Interviewer: The target is a lipocalin-like domain-containing protein from Flavobacterium.

Target sequence: MKKQSILFLLTLIIGTVFTSCTKDISGPVDMNYLEGKWNFNKSTASSSGFTIPYSTDYLKNEDGCNKDYVEFITGGIVRFGDYKPNCVFEEKIGTWSQNGNSIIINVVGSNFNGTFDVASLSANELILKIDGTYGGKSGTLNLYFAK

Starting minibinder: SEEKEKKLEKLLENPTAEDLKKAIEAVDLSPKKKAKRDKQADELKAIKEANPEKKEAVEFAMNLFLLEVLLGNIFEALSVPEEEQKEYYLAVVQ

Co-folded model of the target and the binder:
């Protein structure tokens, strides 16, 4: 009942309770800045033109530890570095590819599996976003990274 | 455990904020996890009270917060190893 039942239940929850709302892509983002190591800073939530602080369990830095990171490498290789309680470090390796202003990331056993829209990208800032509808309320979870 | 699964299924078919709050309160948490959850809940309430124009953003964040709390309660109740918890988060946010 443990692991398989939890996965099945969560799949049902996603299929029956919450739907993701995909919005049209705004103007192009210069994806040439993407390669390199990006440290996670913070998250926020936004809806209806307003952004507020929101700390997500999806991706968090551990207090007193180095920052979690995602590193995009030429040739479609990606590394995800995760600092856990007591600063126990684990790095996982996967693949990435670009689809317009979106990035498809596959790092098995990590939070970085799926499609992430790029809301902002410059030489020193990367903002990834996940649009969603939860309990009938639509909005965006924003994940902020820096070099 | 089977009865808990049925309650979760019913709750998540058509959840209200009150239903989610009751489900969250039914699970014993470590004092540290409870304190972090209470702090963010208080912060969201304060933002809503001070900024009525941001109501939609706060309500979205509250619903996402409650979903993340529910997932954490499920993981705690079923003793899910941390690396497996990440797979479930992926299924939820995608």
């Amino acid at each position: 009942m443990k692991k398989q039942s939890i996965l099945f239940l969560l799949t049902l929850i996603i299929g029956t309770v919450f739907t993701s709302c995909t919005k049209d892509i705004s103007g192009p983002v210069d994806m040439n800045y993407l390669e390199g190591k990006w440290n996670f800073n913070k998250s926020t939530a936004s809806s209806s033109g307003f952004t507020i602080p929101y700390s997500t369990d999806y991706l968090k830095n551990e207090d007193g530890c180095n920052k979690d990171y995602v590193e995009f490498i030429t040739g479609g290789i990606v590394r995800f570095g995760d600092y856990k309680p007591n600063c126990v470090f684990e790095e996982k390796i996967g693949t990435w590819s670009q689809n317009g202003n979106s990035i498809i990331i596959n790092v098995v056993g990590s939070n970085f599996n799926g499609t992430f829209d790029v809301a902002s990208l410059s030489a020193n800032e990367l903002i990834l976003k996940i649009d969603g509808t939860y309990g009938g309320k639509s909005g965006t979870l924003n994940l902020y990274f820096a070099k | 455990s089977e009865e808990k699964e049925k309650k979760l299924e019913k709750l998540l078919e058509n959840p209200t904020a009150e239903d989610l709050k009751k489900a969250i309160e039914a699970v014993d948490l470590s004092p540290k996890k409870k304190a972090k959850r209470d702090k963010q809940a208080d912060e969201l309430k304060a933002i809503k009270e001070a900024n009525p124009e941001k109501k939609e953003a706060v309500e979205f964040a509250m619903n996402l917060f409650l979903l993340e709390v529910l997932l954490g309660n499920i993981f705690e109740a079923l003793s899910v190893p941390e690396e497996e918890q990440k797979e479930y988060y992926l299924a939820v946010v995608q």

All structures and binding effects here are computed predictions, not measurements.

F60W with E87Y: keep or toss, binding-wise?

Designer: Either; predicted binding is unaffected, so the starting design remains the current lead. In binder helix 4, Phe60 lies against target Ala45, Tyr134 and Lys137 through Thr140. Tryptophan keeps these contacts, reaches Leu141 and hydrogen-bonds to the Gly132 and Lys137 backbones, without net benefit. Position 87 hardly meets the target in either form.

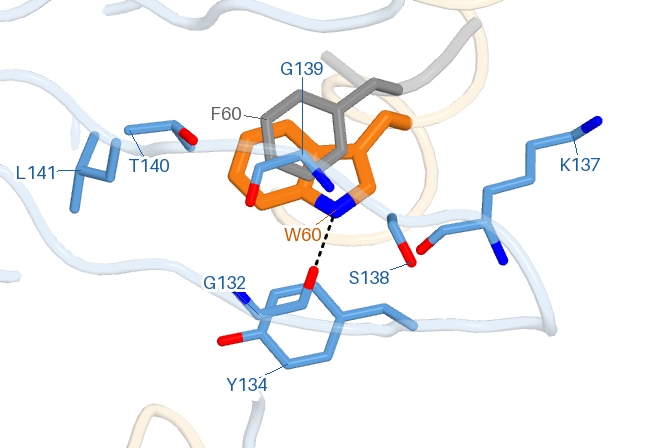
F60W near target Tyr134 and Lys137 through Leu141, with the old side chain gray, the new one orange and target residues blue. In every panel, a dashed line is a polar contact in that particular model; only those that persist from model to model count as bonds in the text.

Interviewer: Would E53F be considered affinity-maturing?

Designer: No, it sharply erodes predicted affinity. Binder loop residue Glu53 rests on target Phe50. Phenylalanine instead meets target Tyr58, Phe112, Phe116 and Ile130 in a different pose, suggesting that an exposed greasy ring favors a competing site.

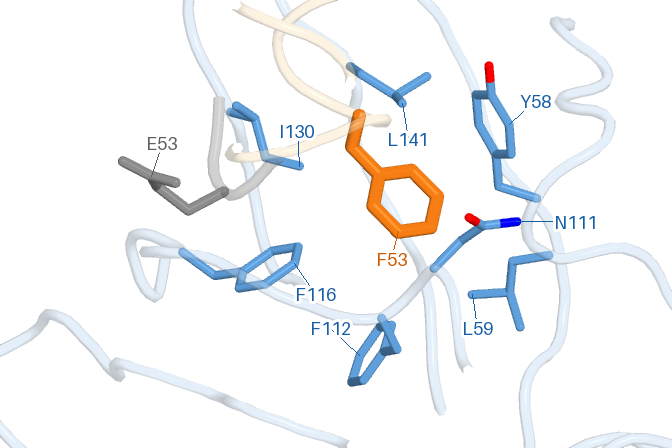
E53F near target Tyr58, Phe112 and Phe116, with the old binder laid onto the new pose.

Interviewer: Would you expect Q40M with E53T to help engagement?

Designer: No, it should hinder it badly, and no reliable pose emerges. Gln40, in binder helix 3, touches target Tyr54 and hydrogen-bonds to the Ser55 backbone, a bond methionine's side chain cannot supply. Threonine also shortens the binder residue beside target Phe50, so either could be responsible.

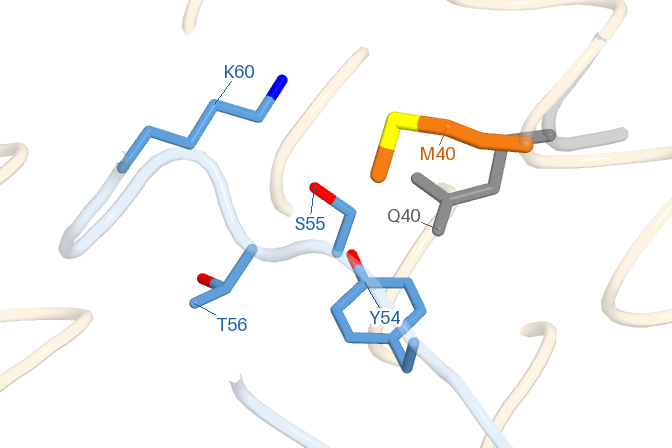
Q40M laid onto the earlier pose, near target Tyr54 and Ser55.

Interviewer: Does E56V with L78I enhance binding?

Designer: No, predicted binding falls steeply, leaving the pose uncertain. Valine cannot keep the salt bridge from binder Glu56 to target Lys137, and binder Leu78 had touched target Ile6. Both replacements branch near the backbone, which may suit their helices poorly.

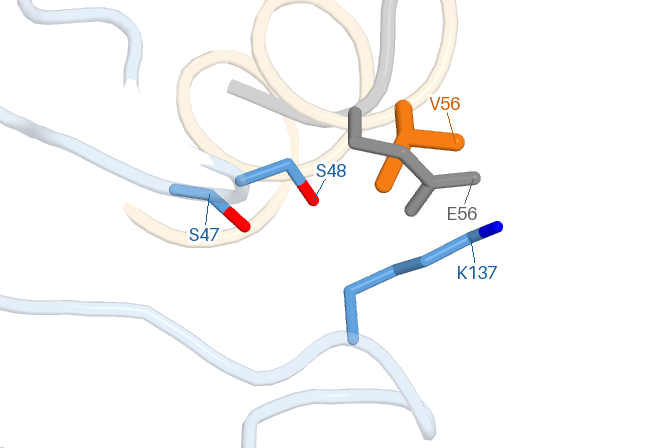
E56V laid onto the earlier pose, near target Ser48 and Lys137.

Interviewer: Would you keep I47L with E68W or drop it?

Designer: Drop it; predicted binding suffers greatly, with no dependable pose. Binder Ile47 sits against target Ile52 and Pro53, while binder Glu68 hydrogen-bonds to Tyr54, Thr56 and the Asp57 backbone. Tryptophan probably disrupts that polar network, though leucine may contribute.

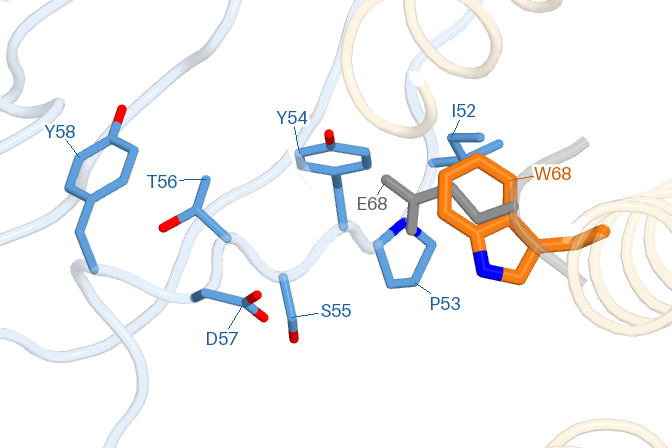
E68W near target Tyr54, Thr56 and Asp57.

Interviewer: Give a verdict on E59D with E87L: tighter, looser or the same?

Designer: The same, as modelled. Though shorter than glutamate, binder Asp59 retains the salt bridge to target Lys137. Binder Leu87, in helix 6, picks up target Ser110 to no evident advantage.

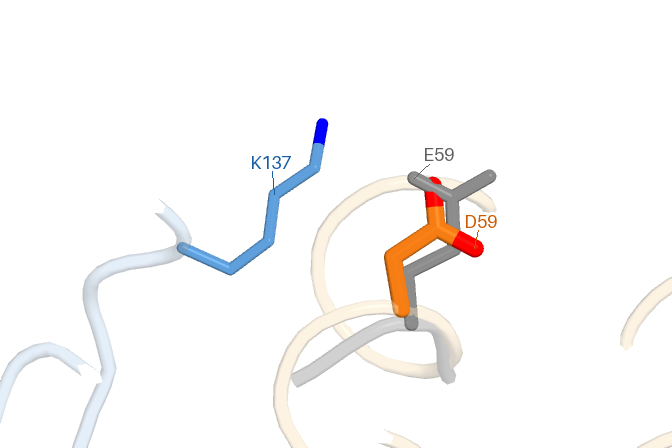
E59D beside target Lys137.

Interviewer: E56Y: keep or toss?

Designer: Toss; predicted binding worsens greatly. The binder's salt bridge from position 56 to target Lys137 disappears, and tyrosine meets target Tyr54, Asp57 and Tyr58 in another pose. Together with the valine variant, this suggests the acid helps locate helix 4.

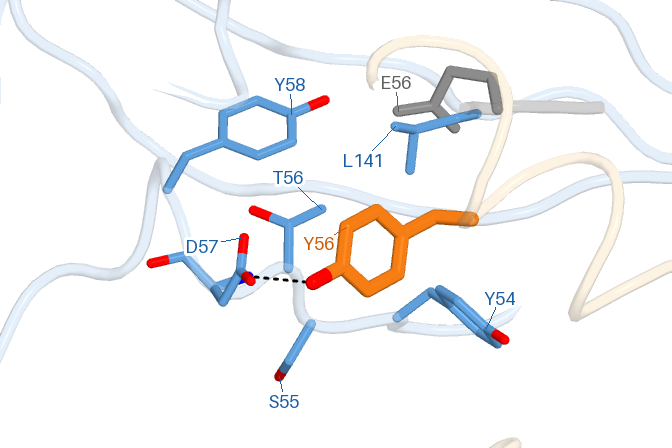
E56Y near target Tyr54, Asp57 and Tyr58, with the old binder laid onto the new pose.

Interviewer: Would F60Y mature affinity?

Designer: No, computed affinity declines. The ring keeps its neighbors, but the pose shifts and binder Glu68 loses its bond to the target's Asp57 backbone. Since the larger tryptophan is tolerated, the trouble may be the hydroxyl's placement rather than size.

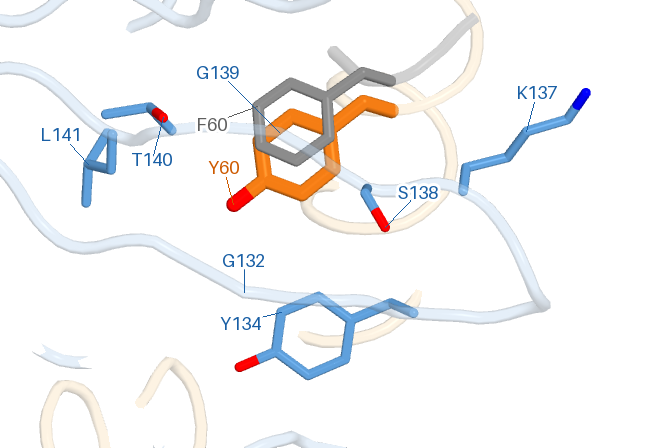
F60Y near target Tyr134 and Lys137 through Leu141.

Interviewer: Should E53D with V92L help the binder engage?

Designer: No, it should hinder engagement. The shorter binder Asp53 only grazes target Phe50. In binder helix 6, position 92 exchanges packing against target Ile14 for a backbone hydrogen bond to Tyr134. Either loss of packing could matter.

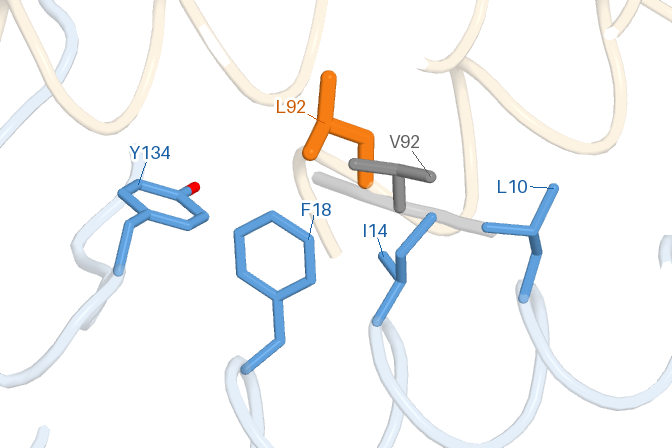
V92L near target Leu10, Ile14 and Tyr134.

Interviewer: Does Q40K with N63W enhance binding?

Designer: No, predicted binding is unaltered. Binder Lys40 keeps the bond to the target's Ser55 backbone and adds a salt bridge to Asp57. Binder Trp63 lies along target Tyr134, Gly135 and Lys137 but gives up asparagine's backbone hydrogen bonds. Gains and losses may cancel.

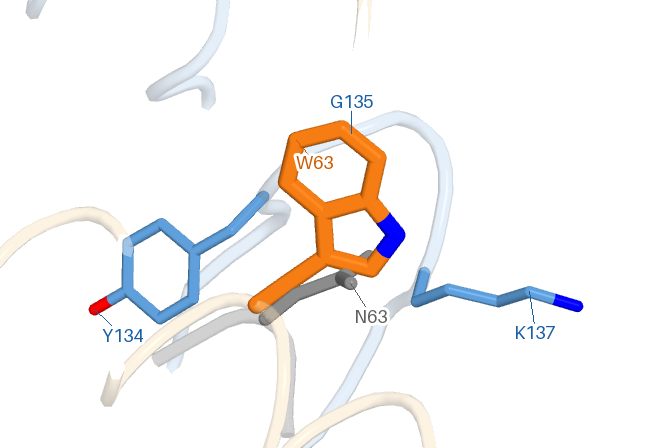
N63W near target Tyr134, Gly135 and Lys137.

Interviewer: Would you keep Y89F or drop it?

Designer: Keep it; predicted binding improves, making this the current lead. In binder helix 6, Tyr89 hydrogen-bonds to target Asp57. Without the hydroxyl, the ring settles against Tyr58, and binder Lys36 pairs with Asp57. Aromatic packing plus a charged partner for the acid may be the better arrangement.

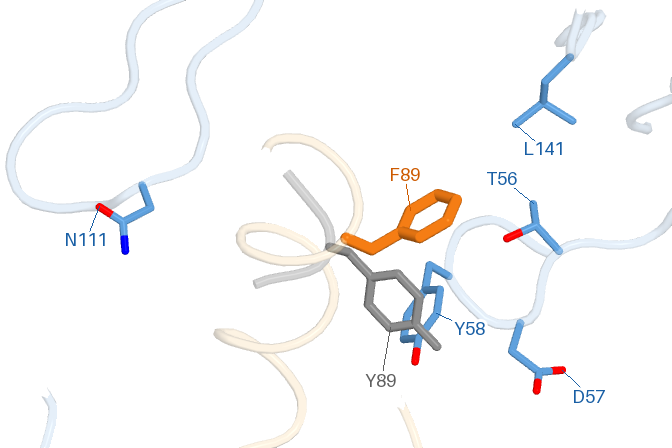
Y89F near target Asp57 and Tyr58.

Interviewer: Your verdict on K45Q with F75G?

Designer: Tighter, by prediction, and both mutations enter the current lead. Binder position 45 has no lasting target contact either way. In binder helix 5, Phe75 leans on target Tyr58, whereas Gly75 makes a backbone-to-backbone hydrogen bond with Asn111. The pose shifts, bringing binder Leu12 against target Gly135. Removing the ring may permit this reseating, but neither mutation is tested alone.

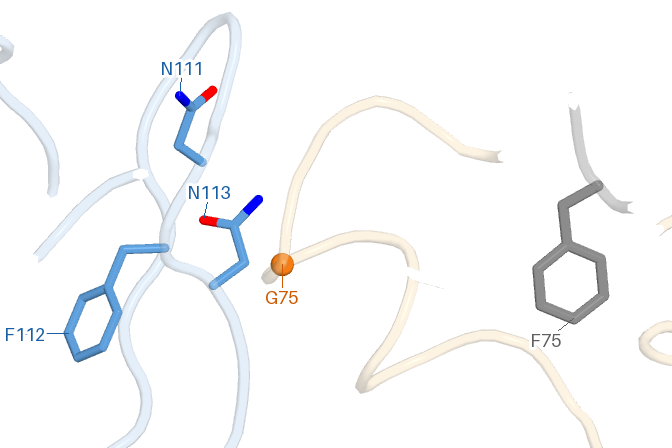
F75G near target Asn111, with the old binder laid onto the new pose.

Interviewer: L12K with K32A: keep or toss?

Designer: Toss; modelled binding is much worse. Lysine in binder helix 1 loses Leu12's contact with target Gly135, and the pose moves. Position 32 makes no sustained contact before or after. Charging a hydrophobic position could disturb the interface or the binder's fold, though the contacts hardly explain so large a drop.

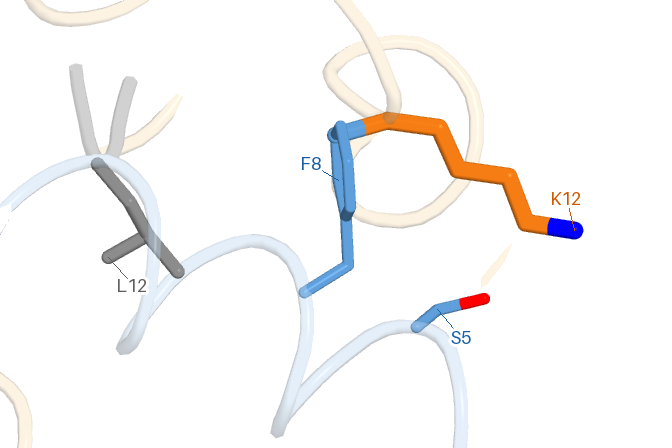
L12K with target Ser5 and Phe8, the old binder laid onto the new pose.

Interviewer: Would E59D with I74P count as affinity-maturing?

Designer: Yes, predicted affinity rises, and both join the current lead. Binder Asp59 still touches target Lys137, now without the salt bridge. In helix 5, Ile74 contacts target Thr56 and Leu141 and makes a backbone bond to Asp57; Pro74 instead nestles against Asp57 and Tyr58. Binder Lys36 gains a salt bridge to target Asp63. Proline's rigidity may help, particularly as the earlier E59D variant was neutral, but its effect is not isolated.

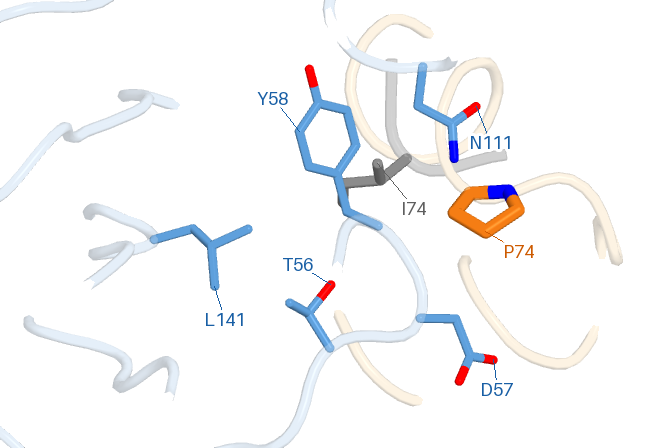
I74P near target Thr56, Asp57 and Tyr58.

Interviewer: Would you expect K33F to help engagement?

Designer: No, predicted engagement seems unaffected. Lys33, in binder helix 3, has no stable target partner, and phenylalanine merely brushes target Lys60, Glu62 and Pro85, probably burying too little surface to matter.

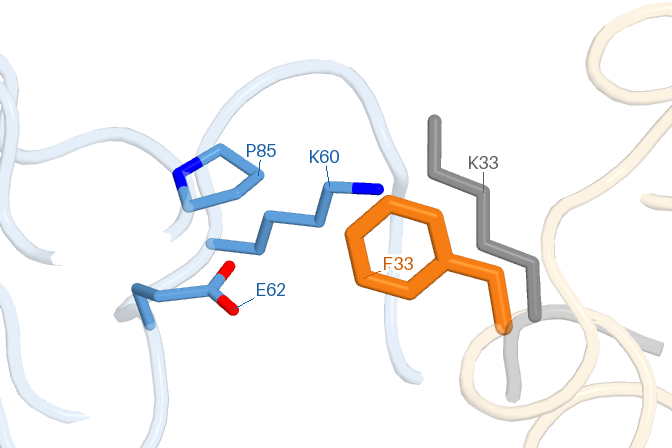
K33F near target Lys60, Glu62 and Pro85.

Interviewer: Does F60L with L67E enhance binding?

Designer: No, it greatly reduces predicted binding, and the pose shifts. Binder Leu60 loses the ring's contacts with target Ala45, Ser138 and Thr140. Binder Leu67 packs against target Tyr134, which glutamate scarcely reaches. Both changes thin the hydrophobic face of helix 4, so they may share the blame.

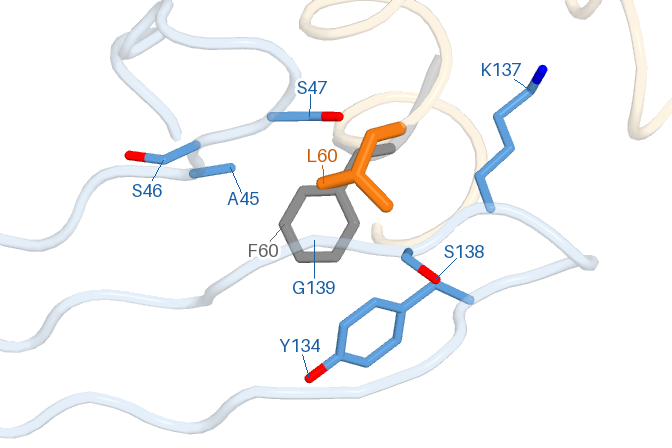
F60L near target Ala45, Tyr134 and Lys137 through Gly139, with the old binder laid onto the new pose.

Interviewer: Which design comes out best overall?

Designer: The one carrying K45Q, E59D, I74P, F75G and Y89F. It is predicted to bind far better than the start, with a confidently modelled interface.

Final sequence: SEEKEKKLEKLLENPTAEDLKKAIEAVDLSPKKKAKRDKQADELQAIKEANPEKKEAVDFAMNLFLLEVLLGNPGEALSVPEEEQKEYFLAVVQ

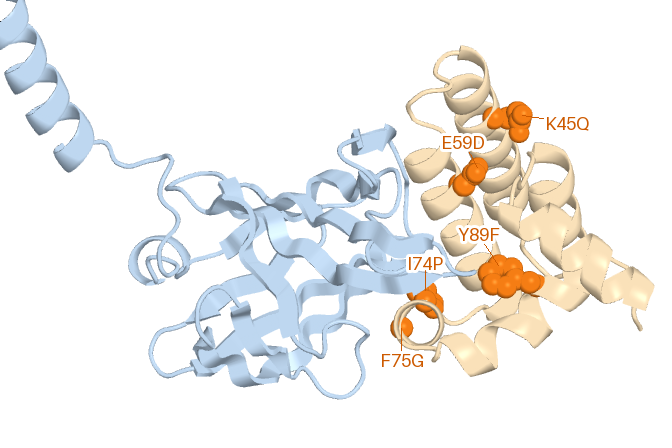
The final complex, with the target pale blue, the binder pale orange and side chains that differ from the start as orange spheres.

Interviewer: What does this target want from a binder?

Designer: The predictions favor an interface built on binder helix 4. Position 60 suits phenylalanine or tryptophan against the target strand from Lys137 to Thr140, while hydrophobic Leu64, Phe65 and Leu67 cover target Tyr54 and Tyr134. Polar anchors flank this patch: binder Glu56 pairs with target Lys137, and Glu68 hydrogen-bonds to Tyr54, Thr56 and the Asp57 backbone. Binder Glu53 belongs beside target Phe50, and position 40 appears to need a hydrogen-bond donor for the Ser55 backbone.

Further along the binder, the models favor phenylalanine over tyrosine at 89, although that ring ends up against target Gly135. They also favor Pro74 and Gly75, each with the caveat of a companion mutation.

They argue against aromatics at binder positions 53 and 56 and tyrosine at 60. Less certainly, because the evidence comes from pairs, avoid leucine at 60, tryptophan at 68 and charges in place of Leu12 or Leu67.